# An antibody Fv against a bacterial response regulator

The target is a bacterial response regulator, or possibly one domain of it. Its binding site spans a helix, a neighbouring strand and the surrounding loops.

Target sequence: MIVEDELLLADHVTEAVHAMGLDPVGPVGTLEAAIALAETQHLDGALLDVRLRRGMRVYPVVEILWRRRIPFCFMTAYSDDQIEGMPAEAVLRKPLALPALHQAVQALLDQ

Starting Fv: VH: QVQLVESGGGLIQPGGSLRLSCAVSGFTGGYSVMTWVRQAPGKGLEWVSVILLEIMRNYADSVVGRFTISRDNSKNTLYLQMNSLRAEDTAVYYCASMVIDLPTKELFSYWGQGTLVTVSS VL: DIQMTQSPSTLSASVGDRVTITCRASQSIDDYLAWYQQKPGKAPKLLIYDASKLASGVPSRFSGSGSGTEFTLTISSLQPDDFATYYCQQQYSINKLTFGQGTKVDIK

The two are predicted to dock like this:
Amino acid sequence: MIVEDELLLADHVTEAVHAMGLDPVGPVGTLEAAIALAETQHLDGALLDVRLRRGMRVYPVVEILWRRRIPFCFMTAYSDDQIEGMPAEAVLRKPLALPALHQAVQALLDQ
Amino acid sequence: QVQLVESGGGLIQPGGSLRLSCAVSGFTGGYSVMTWVRQAPGKGLEWVSVILLEIMRNYADSVVGRFTISRDNSKNTLYLQMNSLRAEDTAVYYCASMVIDLPTKELFSYWGQGTLVTVSS
Amino acid sequence: DIQMTQSPSTLSASVGDRVTITCRASQSIDDYLAWYQQKPGKAPKLLIYDASKLASGVPSRFSGSGSGTEFTLTISSLQPDDFATYYCQQQYSINKLTFGQGTKVDIK
Repeated sequence: MIVEDELLLADHVTEAVHAMGLDPVGPVGTLEAAIALAETQHLDGALLDVRLRRGMRVYPVVEILWRRRIPFCFMTAYSDDQIEGMPAEAVLRKPLALPALHQAVQALLDQ
Repeated sequence: QVQLVESGGGLIQPGGSLRLSCAVSGFTGGYSVMTWVRQAPGKGLEWVSVILLEIMRNYADSVVGRFTISRDNSKNTLYLQMNSLRAEDTAVYYCASMVIDLPTKELFSYWGQGTLVTVSS
Repeated sequence: DIQMTQSPSTLSASVGDRVTITCRASQSIDDYLAWYQQKPGKAPKLLIYDASKLASGVPSRFSGSGSGTEFTLTISSLQPDDFATYYCQQQYSINKLTFGQGTKVDIK
């Protein structure tokens, strides 16, 4: 599942996931759409933009993914020290370099 | 091995404050839910507070506004700040962790041995 | 809030007996239910997660079943080590991880 509200970045991530031979779910850019996918879709992993429009947070989606045992990784423009309490390996810094994106997606699938 | 050790319990008068600590060792990372659970003498388990990846915090209705959960990753320590303590807060307080092993989707549950808080005049 | 109700509150049984404990949720929690064992003076120990999955290192005489609102913990042949209090916990809403009130198993 891909949660990203910037269309060009969402397309970039979606194309990269597809090029890895995987089926992208989404992308979606709103909290409501992300909740709906997280509740209903078969997911092997999720890539989440931490900061949605107007400071909306993706955290309600994280609760659903946790209880469903679905691994996730955050995408952010901030340094790791701006994402309170997250392990560095669970965070991708924007702009997303293709090798780093591949490594993160592979780590999600290997879980 | 994952180990959780609580400290900071003791005897306190009503209206007083205590800070409980939970020293965490042996975690390998990943997604964890940390909780405080209390047990009044001769009573059942009562969930008190939760922190998910330090990004989501919540509290039982009986303690909201008085208790604050926090974590210091540099010290691998979970805290429960308890203010405006009441007689009904008398309990053994456990810190507990739920960890998902994502490859197997197995749930692991780790508990400390508990620390006693007594609120009495 | 999701309330969890256990029955019975206490039971007495002999070694070798089949013991059944039930837990009811106030709303559907799918299969997001855990069972814990607690012995006097000890912290709780996880027995079952996801309603029916045996936790690592737990004897196979323990089993769990159910989904939705009704759940059962079964001990197929009670052993002396099984004298304890048992708790269910819903894990559907981790925003408030409520427990049942407990079931004390006394050995006759």

All structures and binding outcomes here came from computational prediction, not from measurement. Numbering is sequential along each chain. Binder residues carry VH or VL, and unlabelled residues belong to the target.

## Around Phe72, Trp66 and Arg69

Round 1 introduced VH p.Tyr31Phe, and the modelled interaction got weaker. VH Tyr31 had packed against Phe72 and hydrogen-bonded to its backbone. Phenylalanine lacks the hydroxyl for that bond, which may have mattered in this design, though the variant's placement was too uncertain to tell.

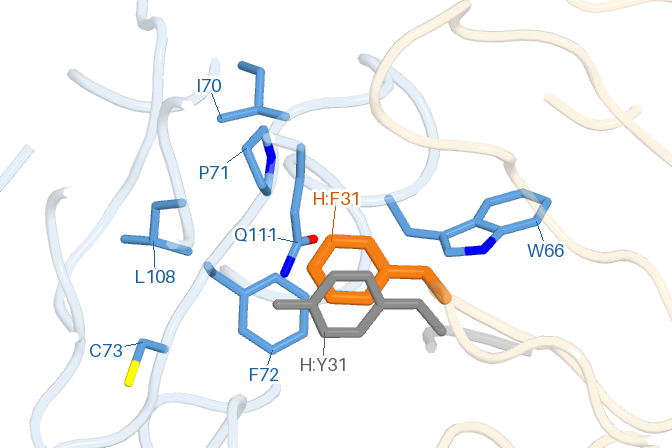
VH p.Tyr31Phe near Trp66, Pro71 and Phe72, with the old side chain gray, the new one orange and target residues blue. These views use one predicted model apiece and draw its polar contacts as dashes; a bond that most other predictions lack is treated as absent in the text.

In round 2, VH p.Ile100Pro underperformed in silico by a wide margin. VH Ile100 had rested against Trp66 and Arg69, whereas the variant could not be placed reliably. Proline restricts the backbone, and CDR-H3 may not have accommodated that in the starting design.

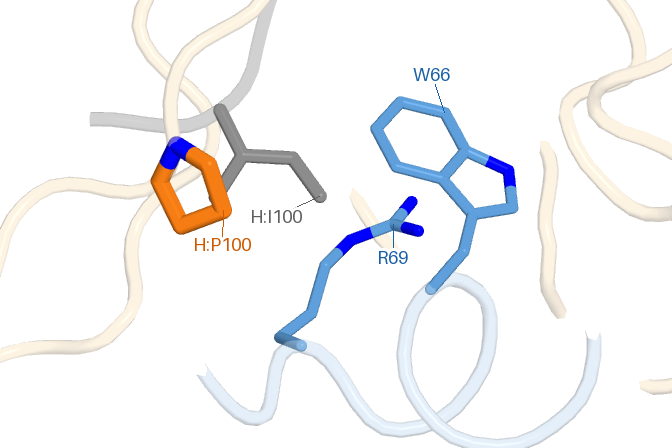
VH p.Ile100Pro with Trp66 and Arg69.

Round 3 combined VH p.Pro103His, VL p.Tyr32Phe and VL p.Asp50Arg, weakening the modelled interaction. The original residues had touched Gln111, packed against Arg67 and formed a salt bridge with Arg69, respectively. Putting a positive charge opposite Arg69 was a plausible cause, but no dependable pose emerged and no change was tested alone.

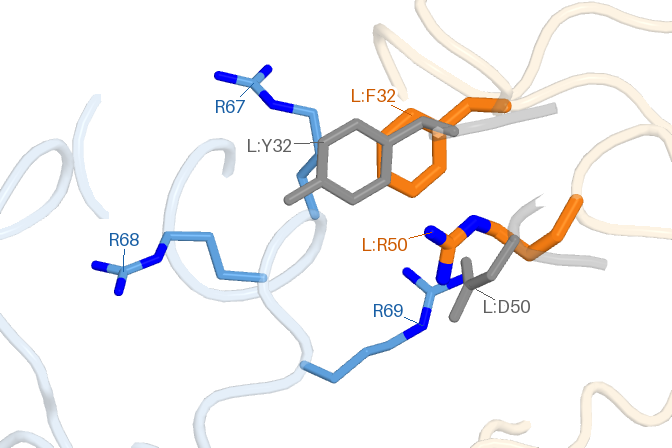
VL p.Tyr32Phe and VL p.Asp50Arg with Arg67, Arg68 and Arg69.

With VH p.Ile100Val in round 4, the modelled interaction held steady. Valine, one carbon shorter, still met Trp66 and Arg69, suggesting that the extra carbon contributed little.

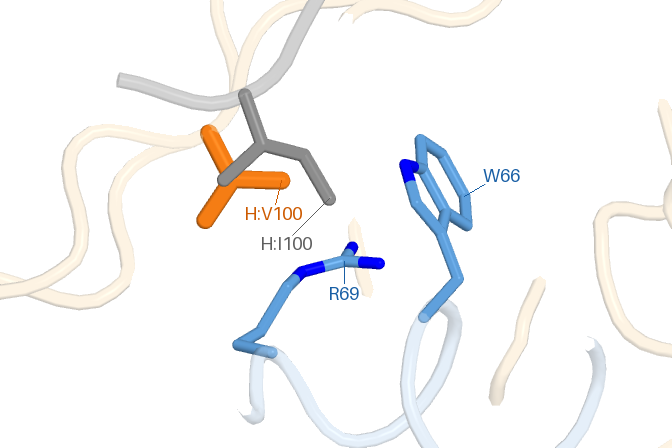
VH p.Ile100Val with Trp66 and Arg69.

Round 5 tried VH p.Ser32Gln, which performed about as well in silico as the starting design. Both side chains only grazed Trp66, so the longer amide found no new partner.

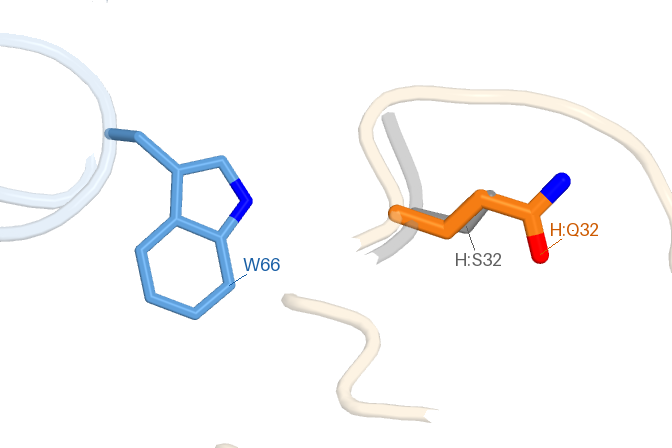
VH p.Ser32Gln beside Trp66.

Together, VH p.Gly30Leu, VH p.Leu53Val and VH p.Lys105Thr underperformed in silico in round 6. VH Gly30 had brushed Pro87, VH Leu53 had packed against Phe72 and Met86, and VH Lys105 had lain along Arg69, hydrogen-bonding to its backbone. Shortening the latter two could have cost those contacts, but the pose was uncertain and the effects inseparable. The starting Fv remained the best design so far.

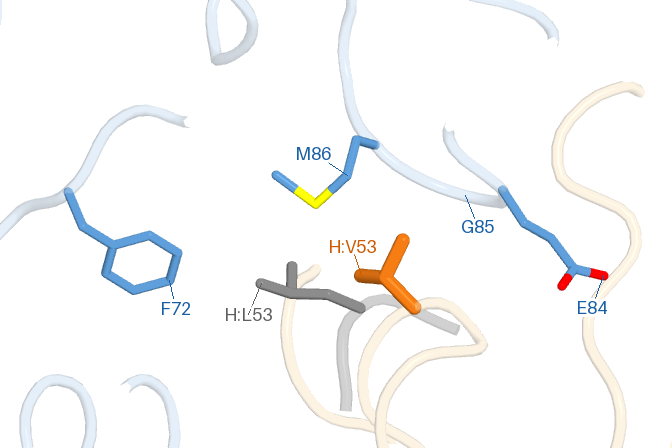
VH p.Leu53Val near Phe72, Gly85 and Met86, with the variant laid onto the earlier design's pose.

## The Tyr59 helix and the flanking loops

Round 7 brought VH p.Ile55Val, VH p.Leu102Phe and VL p.Asn95Phe, and the modelled interaction got stronger. In CDR-H3, VH Phe102 kept the leucine's contacts with Pro71 and Gln111 and also reached Arg69 and Ile70. In CDR-L3, VL Phe95 retained a backbone hydrogen bond to Glu63 while adding packing against Tyr59, Val62 and Glu63. VH Val55 traded packing on Tyr59 for a backbone hydrogen bond to it.

Elsewhere, VH Tyr31 gained contact with Ala90 and a hydrogen bond to the Glu89 backbone, and VH Leu53 reached Phe74. The broad aromatic rings probably covered more target surface, although no single change could be credited. All three were carried forward in the best design so far.

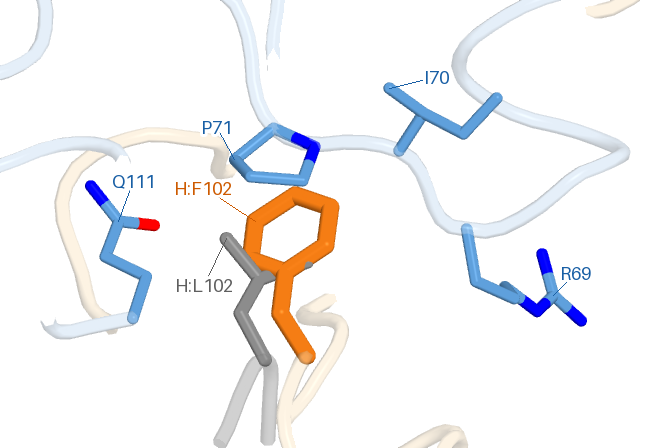
VH p.Leu102Phe with Arg69, Ile70, Pro71 and Gln111.

VH p.Phe27His, in round 8, left the modelled interaction essentially unchanged and was not kept. Neither ring made lasting contact with the target. VH Val55 gained packing on Met86, while VH Tyr31 lost its bond to Glu89.

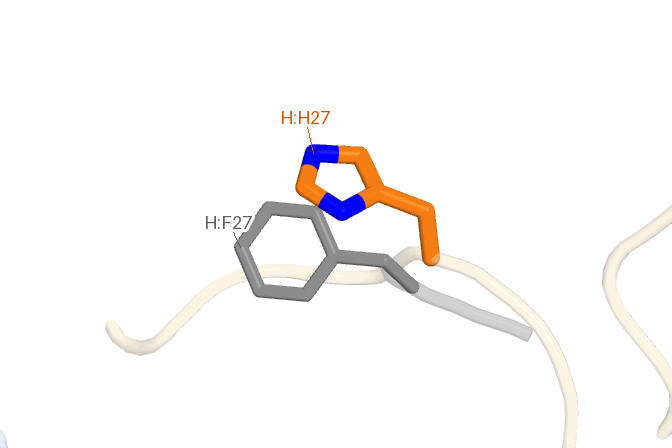
VH p.Phe27His, with the old binder laid onto the new pose and no target residue close enough to draw.

In round 9, VH p.Met56Ile ran level in silico with the best design so far and was set aside. The flexible methionine had reached Tyr59, Val62 and Phe74, and the branched isoleucine missed Phe74. Tyr59 also lost contacts with VH Arg57 and VL Phe95, while VH Leu52 gained packing on Trp66, perhaps in compensation.

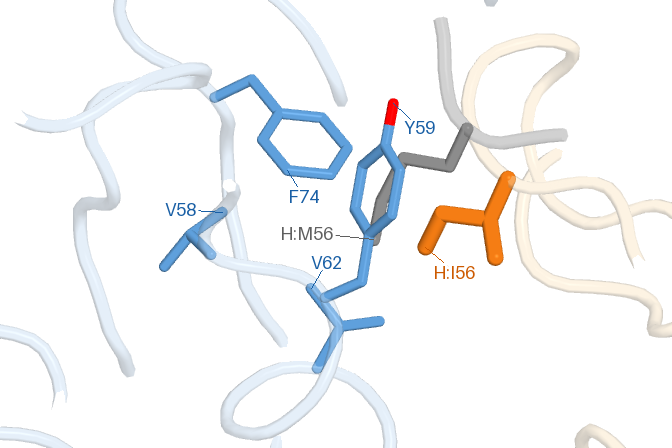
VH p.Met56Ile with Tyr59, Val62 and Phe74.

Round 10 grouped VH p.Tyr31Met, VH p.Val33Leu and VL p.Tyr92Ser, with no appreciable effect on the modelled interaction. VH Met31 packed against Trp66 and Phe72, giving up the tyrosine's hydrogen bonds and its contact with Ala90. VH Leu33 stayed on Trp66. VL Ser92 lost packing against Arg67 but kept the backbone hydrogen bond, which needs no particular side chain. The VH Tyr31 hydroxyl thus seemed dispensable in this combination, unlike in round 1. None of these changes was retained.

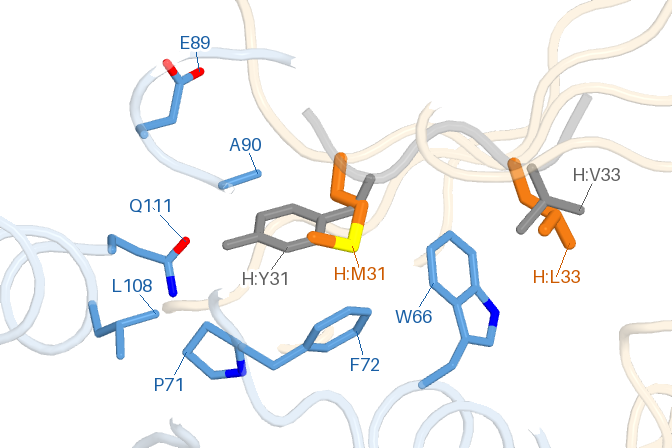
VH p.Tyr31Met and VH p.Val33Leu near Trp66, Phe72, Glu89 and Ala90.

The modelled interaction was also about the same after VH p.Glu54Ile in round 11. Isoleucine packed against Met86, which the glutamate had only skimmed. This added nonpolar contact brought no clear benefit, and the glutamate stayed.

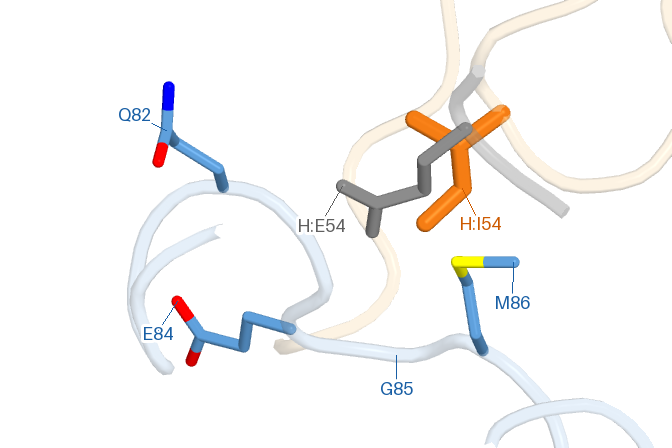
VH p.Glu54Ile near Glu84, Gly85 and Met86.

## The Pro87 edge and the Trp66 face

In round 12, VH p.Gly30Ile outperformed the best design so far in silico and replaced it. Glycine, with no side chain, had scarcely reached Pro87, whereas isoleucine packed against Pro87, Glu89 and Ala90. VH Leu52, VH Glu54 and VH Val55 gained packing on Trp66, Pro87 and Met86, respectively, while VH Tyr31 let go of Glu89 and Ala90.

Filling this edge of the site with a nonpolar group likely helped. The similar leucine in round 6 had come with other changes on an earlier background, so its own effect was unknown.

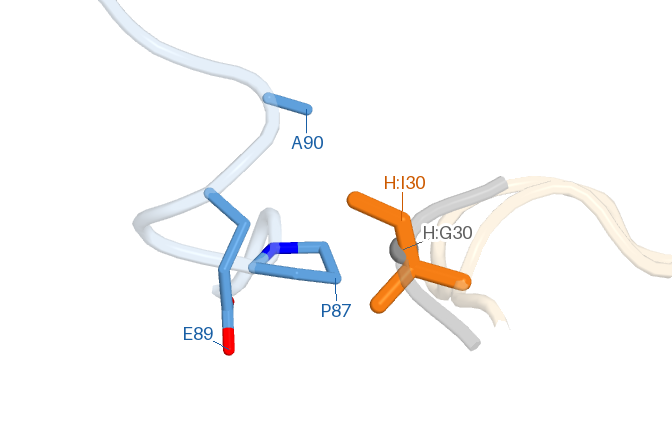
VH p.Gly30Ile with Pro87, Glu89 and Ala90.

Round 13 made VH p.Ile100Gly, and the modelled interaction weakened. The position lost its contacts with Trp66 and Arg69, and the pose shifted. VH Phe102 picked up Val62 and Trp66, but VH Tyr31, VH Val33 and VH Leu52 lost contacts with Trp66. Removing the side chain probably left a gap and loosened CDR-H3, so the isoleucine stayed.

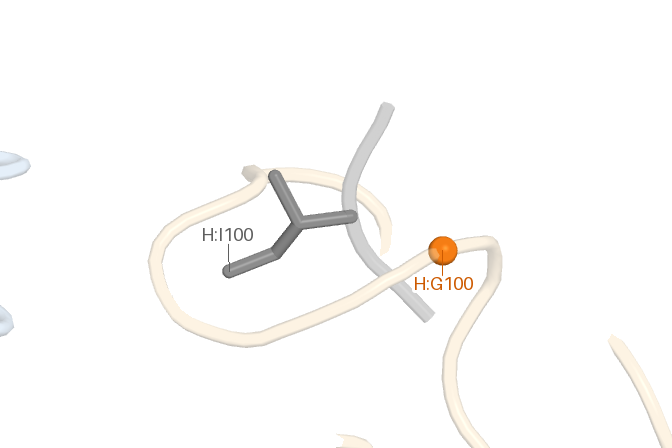
VH p.Ile100Gly, with the old binder laid onto the new pose and no target residue near enough to draw.

VH p.Val33Trp, in round 14, underperformed in silico and was dropped. Valine had packed against Trp66, yet the much larger indole made only glancing contact. VH Tyr31 and VH Leu52 lost contacts with Trp66, and VL Tyr92 lost a hydrogen bond to Arg67. Since leucine had been tolerated in round 10, tryptophan probably exceeded the available space.

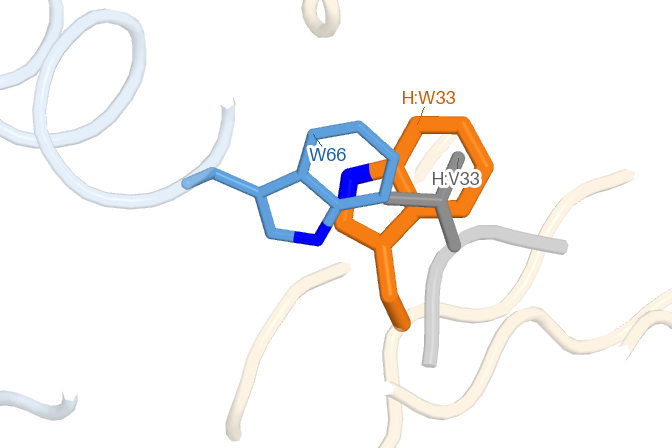
VH p.Val33Trp beside Trp66.

Round 15 returned to VH p.Ile100Pro, and the modelled interaction got stronger, so the change was kept. Proline packed against Trp66 but no longer touched Arg69, so the contacts alone did not explain the gain. The same change had fared far worse in round 2. The changes adopted since, including nearby VH Phe102, may have favored a loop shape that proline could stabilize.

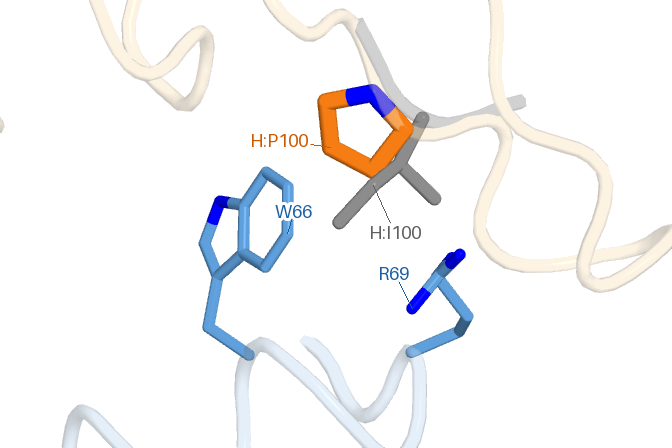
VH p.Ile100Pro with Trp66 and Arg69.

## The whole interface

The best design overall carried VH p.Gly30Ile, VH p.Ile55Val, VH p.Ile100Pro, VH p.Leu102Phe and VL p.Asn95Phe. It far outperformed the starting Fv in silico, with a confidently predicted interface.

Final Fv: VH: QVQLVESGGGLIQPGGSLRLSCAVSGFTGIYSVMTWVRQAPGKGLEWVSVILLEVMRNYADSVVGRFTISRDNSKNTLYLQMNSLRAEDTAVYYCASMVPDFPTKELFSYWGQGTLVTVSS VL: DIQMTQSPSTLSASVGDRVTITCRASQSIDDYLAWYQQKPGKAPKLLIYDASKLASGVPSRFSGSGSGTEFTLTISSLQPDDFATYYCQQQYSIFKLTFGQGTKVDIK

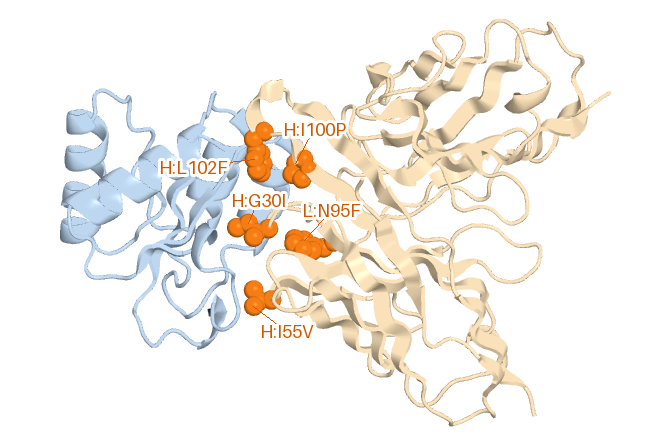
The final complex, with the target pale blue, the binder pale orange and side chains that differ from the start as orange spheres.

The predictions favored surrounding Trp66 with small or medium nonpolar side chains, supplied by VH Val33, VH Leu52, VH Met98, VH Pro100 and VH Leu107. They disfavored tryptophan at VH 33 and glycine at VH 100, where proline helped only on the later background.

Around that core, they favored isoleucine at VH 30 against Pro87, Glu89 and Ala90. As part of a joint change, they also favored phenylalanines at VH 102, over the loop from Arg69 to Pro71, and at VL 95, against Glu63. VH Leu53 and VH Met56 covered the nonpolar patch formed by Phe72, Met86, Tyr59, Val62 and Phe74.

The favored designs kept VH Tyr31 bonded to the Phe72 backbone, VH Lys105 and VL Asp50 engaging Arg69, and VL Tyr32 and VL Tyr92 against Arg67. Removing the VH Tyr31 hydroxyl alone was unfavorable in the starting design. Shortening VH Lys105 or reversing the charge of VL Asp50 also looked risky, although each was tested only alongside other changes.